# A minibinder against a Halomonas DUF3037 domain-containing protein

Target sequence: MTNHYYNYAIIRFLPYRDRGEFINIGIVIHGNDGSFSTRVVDAGYSRVDDVFPALPESLFAQHLKPLKRELSRIEALASNCNIDAQQQLFKNLAEPSEGVFTYSQSGTLAAKDSKAALNELFCRYVQHA

Starting binder, 63 residues: MSKSFSFLKNNKVTDEQIKIIMLIFRIASYIDFDSPEEEKKYIEYLLKQEGFTDEQVEEILNV

The site was mostly helical. It ran from the target's Pro66 and charged Lys65, Arg69, Glu70 and Arg73, across hydrophobic Leu77, Ala85, Leu89 and Leu93, to a polar rim including Asn80, Asn82, Gln88 and Asn92. All structures and binding outcomes here were computed rather than measured. The best design so far served as the baseline for each mutant, and mutated positions always belong to the binder.

## The C-terminus and first helix

V63I lengthened the terminal valine, which had no stable target contact. The mutant's predicted affinity was higher than the starting design's. Ile63 nestled against the target's Ala76, Leu77 and Asn80, so the extra carbon probably brought a nonpolar patch within reach. This mutant became the baseline.

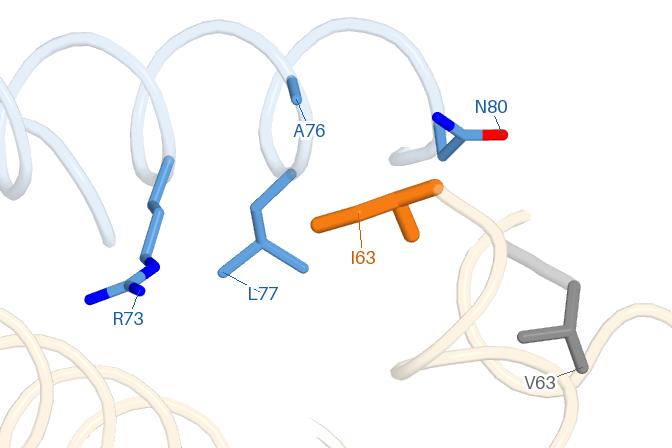
V63I near target Arg73, Ala76, Leu77 and Asn80, with the old binder laid onto the new pose, the old side chain gray, the new one orange and the target's residues blue. Only one of the repeated predictions is pictured each time, with dashes for its possible hydrogen bonds; some don't hold up in repeat predictions, and the text doesn't count them.

N11G, D15N, I18L and F25Y came together. Loop residue Asn11 had hydrogen-bonded to the target's Asn82. In the first helix, Asp15 had touched Gln88, Ile18 had met Ala85, Gln88 and Leu89, and Phe25 had rested on Arg73 and Leu77. For binding, the set was predicted to be beneficial. Gly11 gave up its hydrogen bond, but Asn15 bonded to Gln88 and Asn92, and the binder's Lys19 paired with Glu95. Leu18 kept Ala85 and Leu89, while Tyr25 kept the ring's packing. Asparagine can donate as well as accept hydrogen bonds, which may suit those target amides, though no mutation was isolated. All four were carried forward.

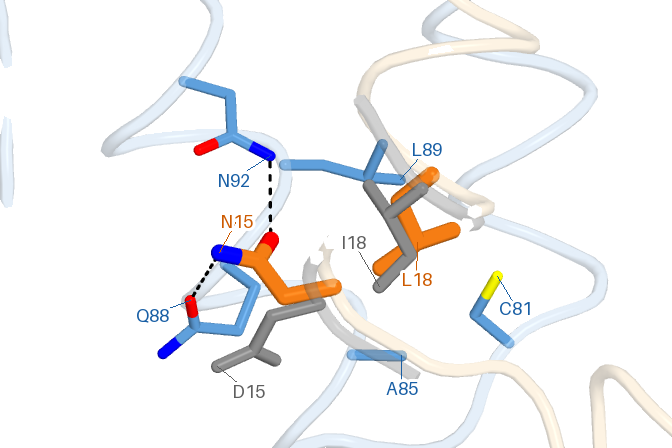
I18L and D15N near target Ala85, Gln88, Leu89 and Asn92.

In the mutant L8T, Y25D, Y30I and E39W, Leu8 had covered the target's Leu77, Asn80 and Cys81, and Tyr25 had covered Arg73 and Leu77. Tyr30 had contacted His63 and Pro66, and Glu39 had paired with Arg73. Modelled binding was severely impaired, with no reliable placement of the binder. Stripping hydrophobic cover from Leu77 and removing a salt bridge were both plausible causes.

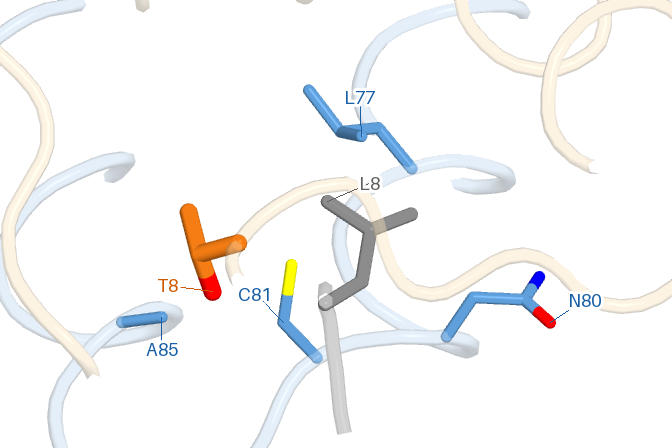
L8T, laid onto the earlier design's pose, near target Leu77, Asn80 and Cys81.

## The charged edge and the central surface

D32E extended a loop aspartate that formed salt bridges with the target's Lys65 and Arg69. It left predicted affinity essentially unchanged. Glu32 held only Arg69, suggesting that the Lys65 pairing was dispensable. The baseline kept Asp32.

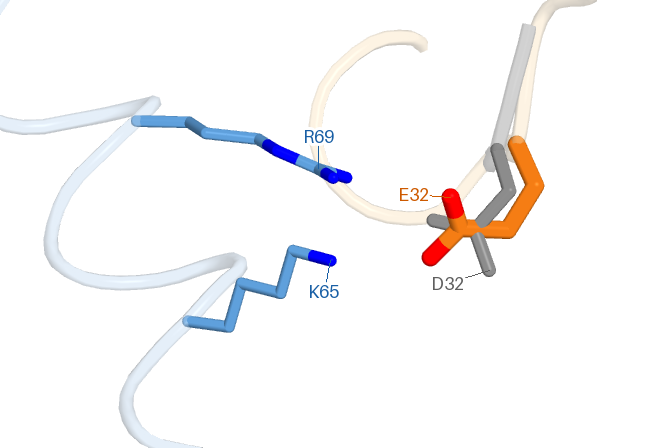
D32E beside target Lys65 and Arg69.

K3Q, K9R, L18M and R26K were combined. Lys3 had no lasting contact, Lys9 touched the target's Asn80, Leu18 sat on Ala85 and Leu89, and Arg26 paired with Glu70. Predicted affinity fell below the baseline's. Lys26 kept the salt bridge and Arg9 added backbone hydrogen bonds, but Met18 lost Ala85 and the binder's Asn15 lost its bond to Gln88. A poorer fit around position 18 was one possible explanation.

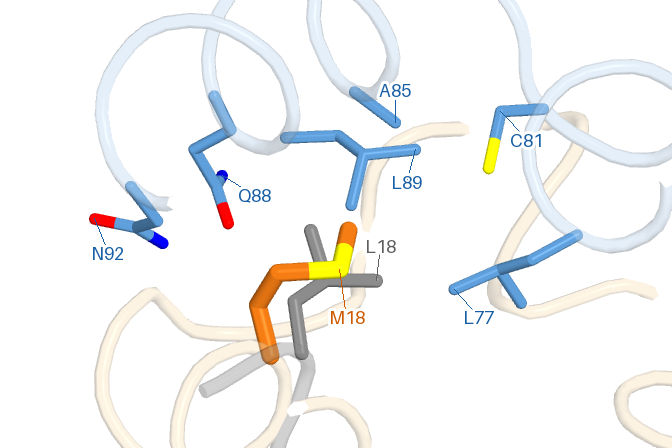
L18M near target Ala85, Gln88 and Leu89.

Next came M22Y, Y30H, I31D and I63L. Met22 had lain against the target's Leu89, Asn92 and Leu93, and Tyr30 against His63 and Pro66. Ile31 had grazed Arg69, and Ile63 had covered Ala76, Leu77 and Asn80. The combination was predicted to be strongly detrimental. Leu63 kept its partners, but Tyr22 left Leu89 and reached Ile74 and Glu70, while His30 lost His63. Asp31 made no stable contact, and the binder's Asp32 lost its salt bridges. The bulky ring or the added charge may have unsettled the interface.

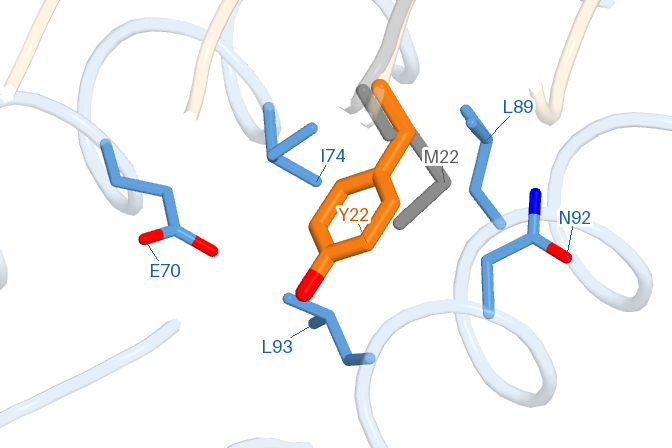
M22Y among target Glu70, Ile74, Leu89 and Leu93.

G11A added a methyl group to a loop glycine that only brushed the target's Asn82. Computed binding was impaired. Ala11 was just as marginal a contact, so the interface offered little explanation. The loop may have favored a backbone shape more accessible to glycine.

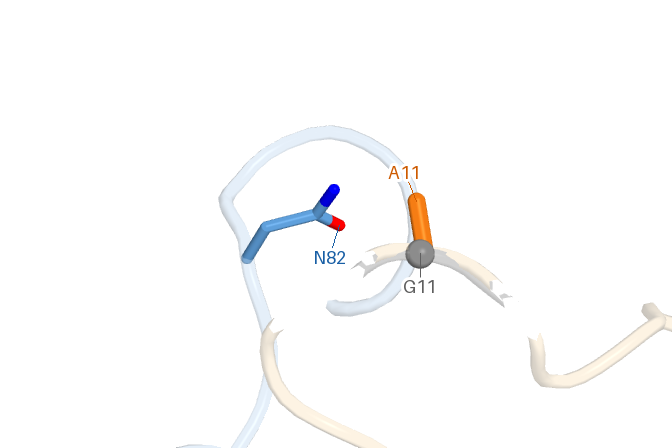
G11A near target Asn82.

Y30K replaced the tyrosine that hydrogen-bonded to the target's His63 and leaned on Pro66. Predicted affinity stayed about level. Lys30 only skimmed Pro66 and Arg69, implying that the ring's contacts at this edge contributed little. The baseline kept Tyr30.

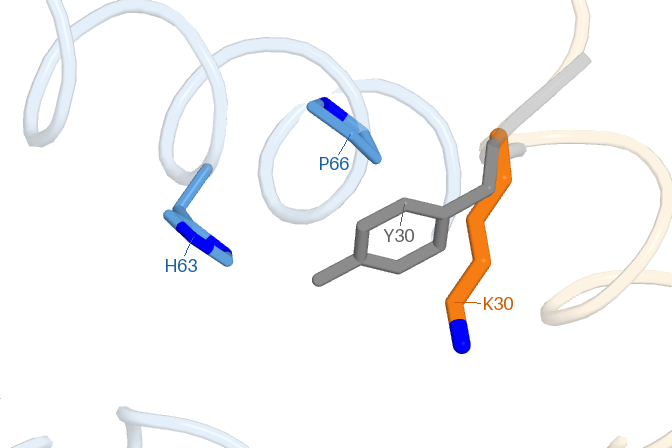
Y30K near target His63 and Pro66.

## The second helix

Y42F removed a hydroxyl from a residue with no stable target contact. The mutant's modelled affinity roughly matched the baseline's. Phe42 also stayed clear of the target, which probably explained the tolerance. It was not carried forward.

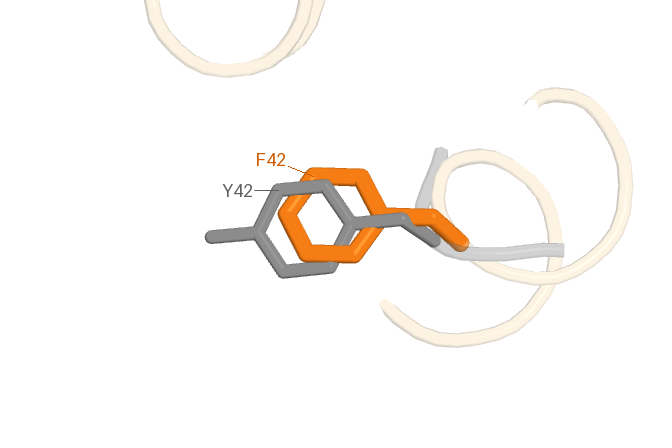
Y42F, with no target residue close enough to draw.

E37K reversed the charge at another position away from the target. It was predicted to be neutral for binding, and was not kept. Lys37 found no partner. In this mutant and the previous one, the binder's Ile21 lost its usual contact with the target's Leu77 at no evident cost.

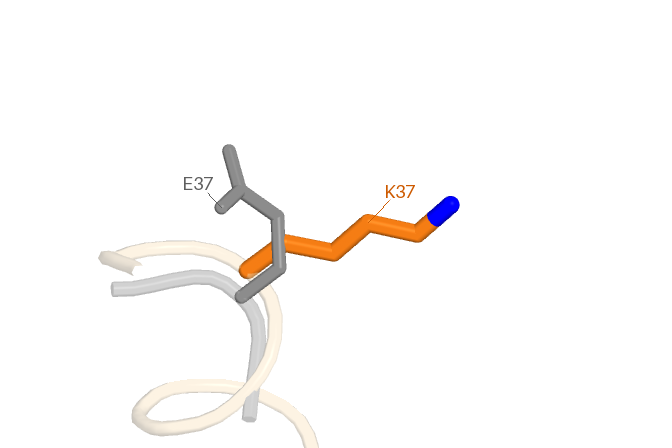
E37K, with no target residue close enough to draw.

## The face against Leu77 and Leu89

K3N, M22Q, Y30A and D32E altered the noncontacting Lys3, Met22 on the target's Leu89, Asn92 and Leu93, Tyr30 on His63 and Pro66, and Asp32 on Lys65 and Arg69. Predicted binding was preserved. Gln22 lost Leu93 but still lay against Leu89 and Asn92, hydrogen-bonding to the former's backbone and to the latter. Ala30 made little contact, and Glu32 kept aspartate's partners. Being slender like methionine, glutamine may have traded some packing for polar bonds. The baseline stood.

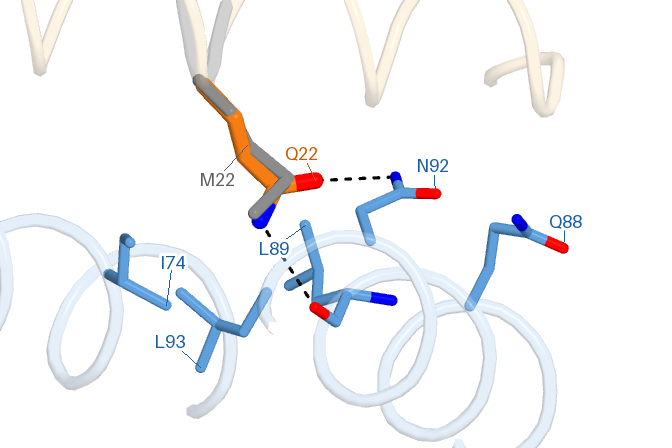
M22Q near target Leu89, Asn92 and Leu93.

K9Y, M22I, Y25D and D32M followed. Lys9 had touched the target's Asn80, Met22 had covered Leu89, Asn92 and Leu93, Tyr25 had covered Arg73 and Leu77, and Asp32 had paired with Lys65 and Arg69. Introducing them sharply decreased predicted affinity, and no trustworthy complex emerged. Y25D had now appeared in two such mutants, making a carboxylate beside Leu77 a suspect, although it was never tested alone.

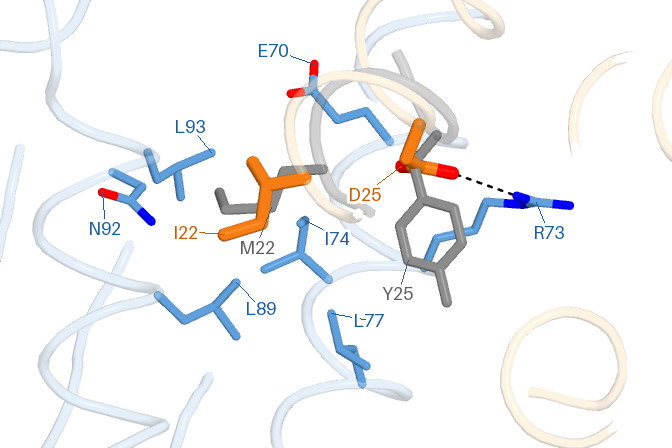
M22I and Y25D near target Arg73, Leu77, Leu89 and Leu93.

I21R changed a first-helix isoleucine that rested against the target's Leu77. Predicted affinity was far lower, and the binder could not be placed with confidence. Because merely losing that contact had been tolerated, the likelier problem was forcing a long, charged side chain into a hydrophobic setting, perhaps disturbing the binder's own core too.

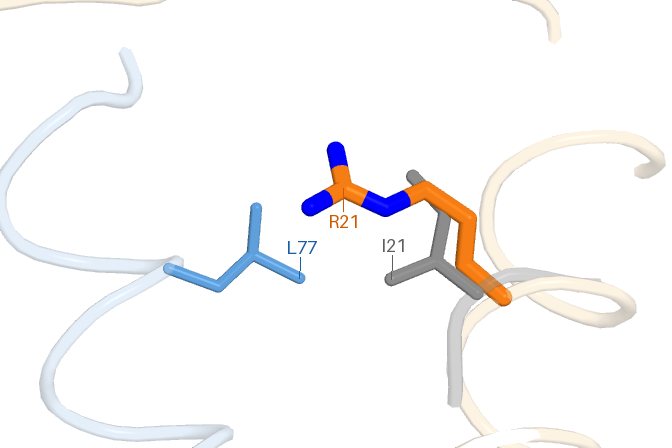
I21R beside target Leu77.

L8P, K9L, L18I and Y25L changed Leu8 on the target's Leu77, Asn80 and Cys81, Lys9 on Asn80, Leu18 on Ala85 and Leu89, and Tyr25 on Arg73 and Leu77. The set was modelled as highly detrimental. Pro8 and Leu9 lost stable contact, Ile18 touched only Gln88, and Leu25 only Arg73. Much of the hydrophobic patch lost its partners, suggesting that shape mattered as well as nonpolar character.

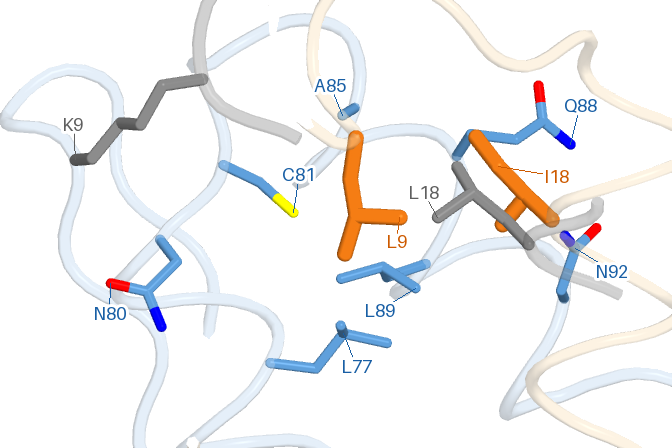
L18I and K9L near target Asn80, Ala85, Gln88 and Leu89.

K3W put a large aromatic at an N-terminal position with no lasting target contact. Computed binding was about the same. Trp3 did not engage the target either, so the added bulk apparently had nothing to act on. It was not retained.

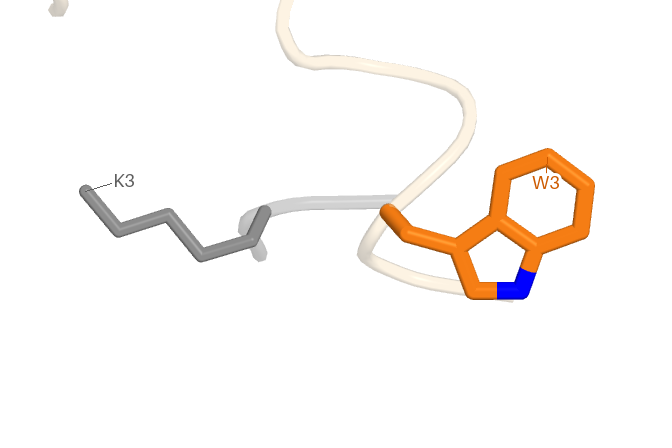
K3W, with the old binder laid onto the new pose and no target residue close enough to draw.

K9Y, N15D, Y30H and I43L were tried together. Lys9 had touched the target's Asn80, Asn15 had bonded to Gln88 and Asn92, Tyr30 had met His63 and Pro66, and Ile43 had grazed Arg73. The mutations decreased predicted affinity. Tyr9 shifted to Cys81 and Asn82, His30 kept only Pro66, and Leu43 remained peripheral. Asp15 lost asparagine's hydrogen bonds, which fitted a preference for an amide there without proving it.

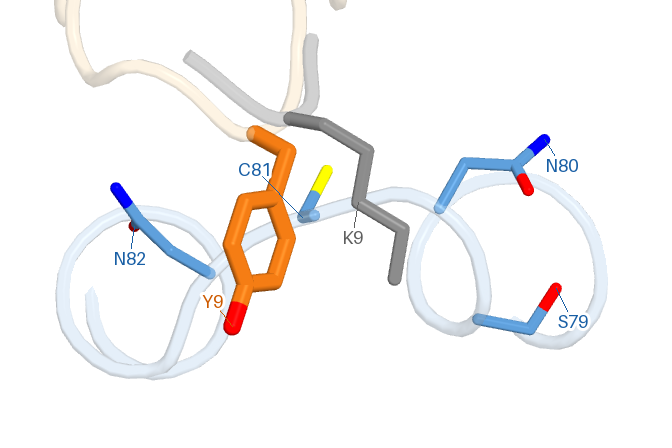
K9Y near target Asn80, Cys81 and Asn82.

L18W enlarged the leucine seated on the target's Ala85 and Leu89. Predicted affinity dropped far below the baseline's. Trp18 spread across Leu77, Ala85, Gln88, Leu89 and Asn92, but the binder's Asn15 lost Gln88 and its Lys19 lost Asn92. Despite touching more of the target, the indole was probably too large and displaced its neighbors.

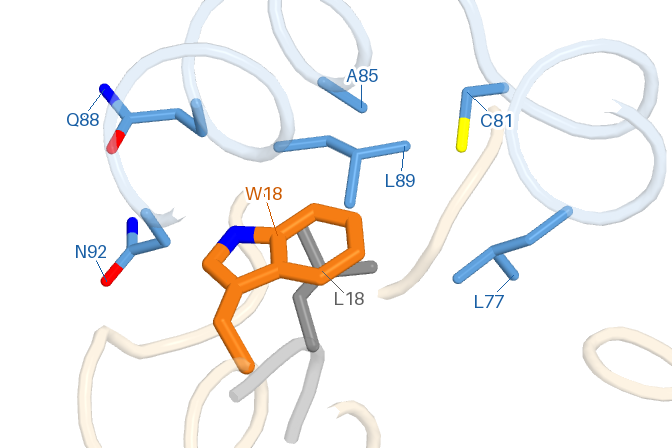
L18W among target Leu77, Ala85, Gln88, Leu89 and Asn92.

## Around Glu70 and Pro66

R26K, this time alone, replaced the arginine paired with the target's Glu70. It was predicted to be neutral. Lys26 preserved the packing and salt bridge, so either cation seemed adequate, and the earlier loss with R26K more likely involved its companion mutations. Arg26 stayed.

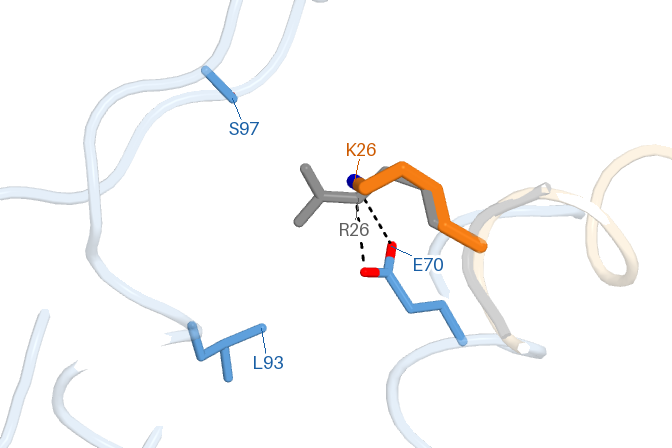
R26K near target Glu70, Leu93 and Ser97.

Y30E put an acid in place of the tyrosine contacting the target's His63 and Pro66. Modelled binding was preserved. Glu30 kept Pro66 but lost His63. With opposite charges both tolerated, this edge position appeared undemanding, and the baseline was unchanged.

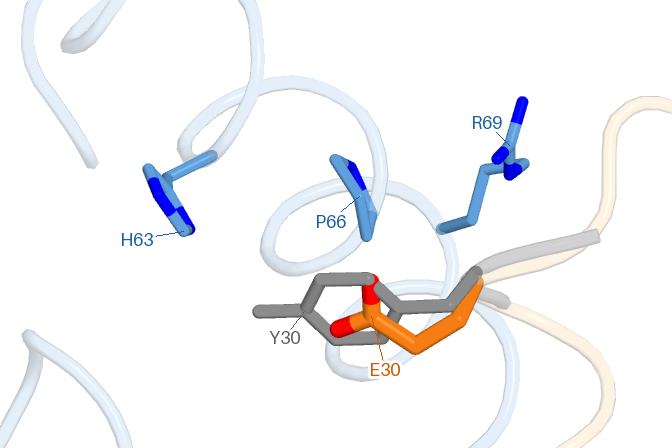
Y30E near target His63, Pro66 and Arg69.

## What the target favored

The best design carried V63I, N11G, D15N, I18L and F25Y. Its predicted binding was far better than the starting design's, and its interface was modelled with confidence.

Final sequence: MSKSFSFLKNGKVTNEQLKIIMLIYRIASYIDFDSPEEEKKYIEYLLKQEGFTDEQVEEILNI

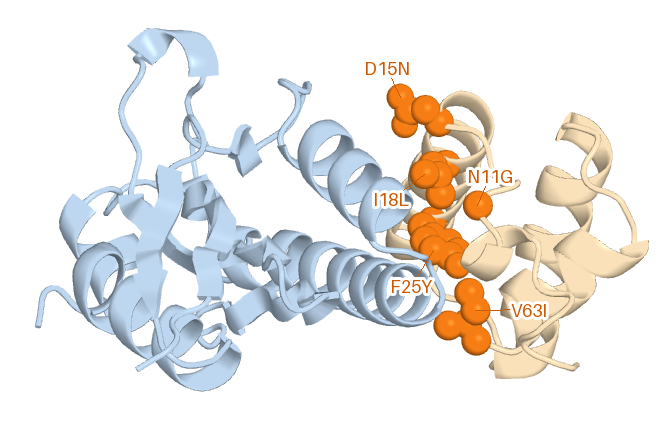
The final complex, with the target pale blue, the binder pale orange and side chains differing from the start as orange spheres.

The predictions favored well-fitted hydrophobic cover on the target's Leu77, supplied by the binder's Leu8, Ile21, Tyr25 and Ile63, and on Ala85 and Leu89, supplied by Leu18 and Met22. Single mutants supported isoleucine over valine at 63, leucine over tryptophan at 18, isoleucine over arginine at 21, and glycine over alanine at 11. Combined mutants suggested, less firmly, a leucine at 8, an aromatic at 25, a slender chain at 22, and an amide at 15 facing Gln88 and Asn92.

Around that center, the best design matched charges: a cation at 26 for the target's Glu70, Lys19 for Glu95, and acids at 32 and 39 for Arg69 and Arg73. Binder positions 3, 30, 37 and 42 tolerated change without predicted gain. The predictions argued most strongly against charged side chains beside Leu77, excess bulk at 18, and stripping nonpolar cover from the middle of the site.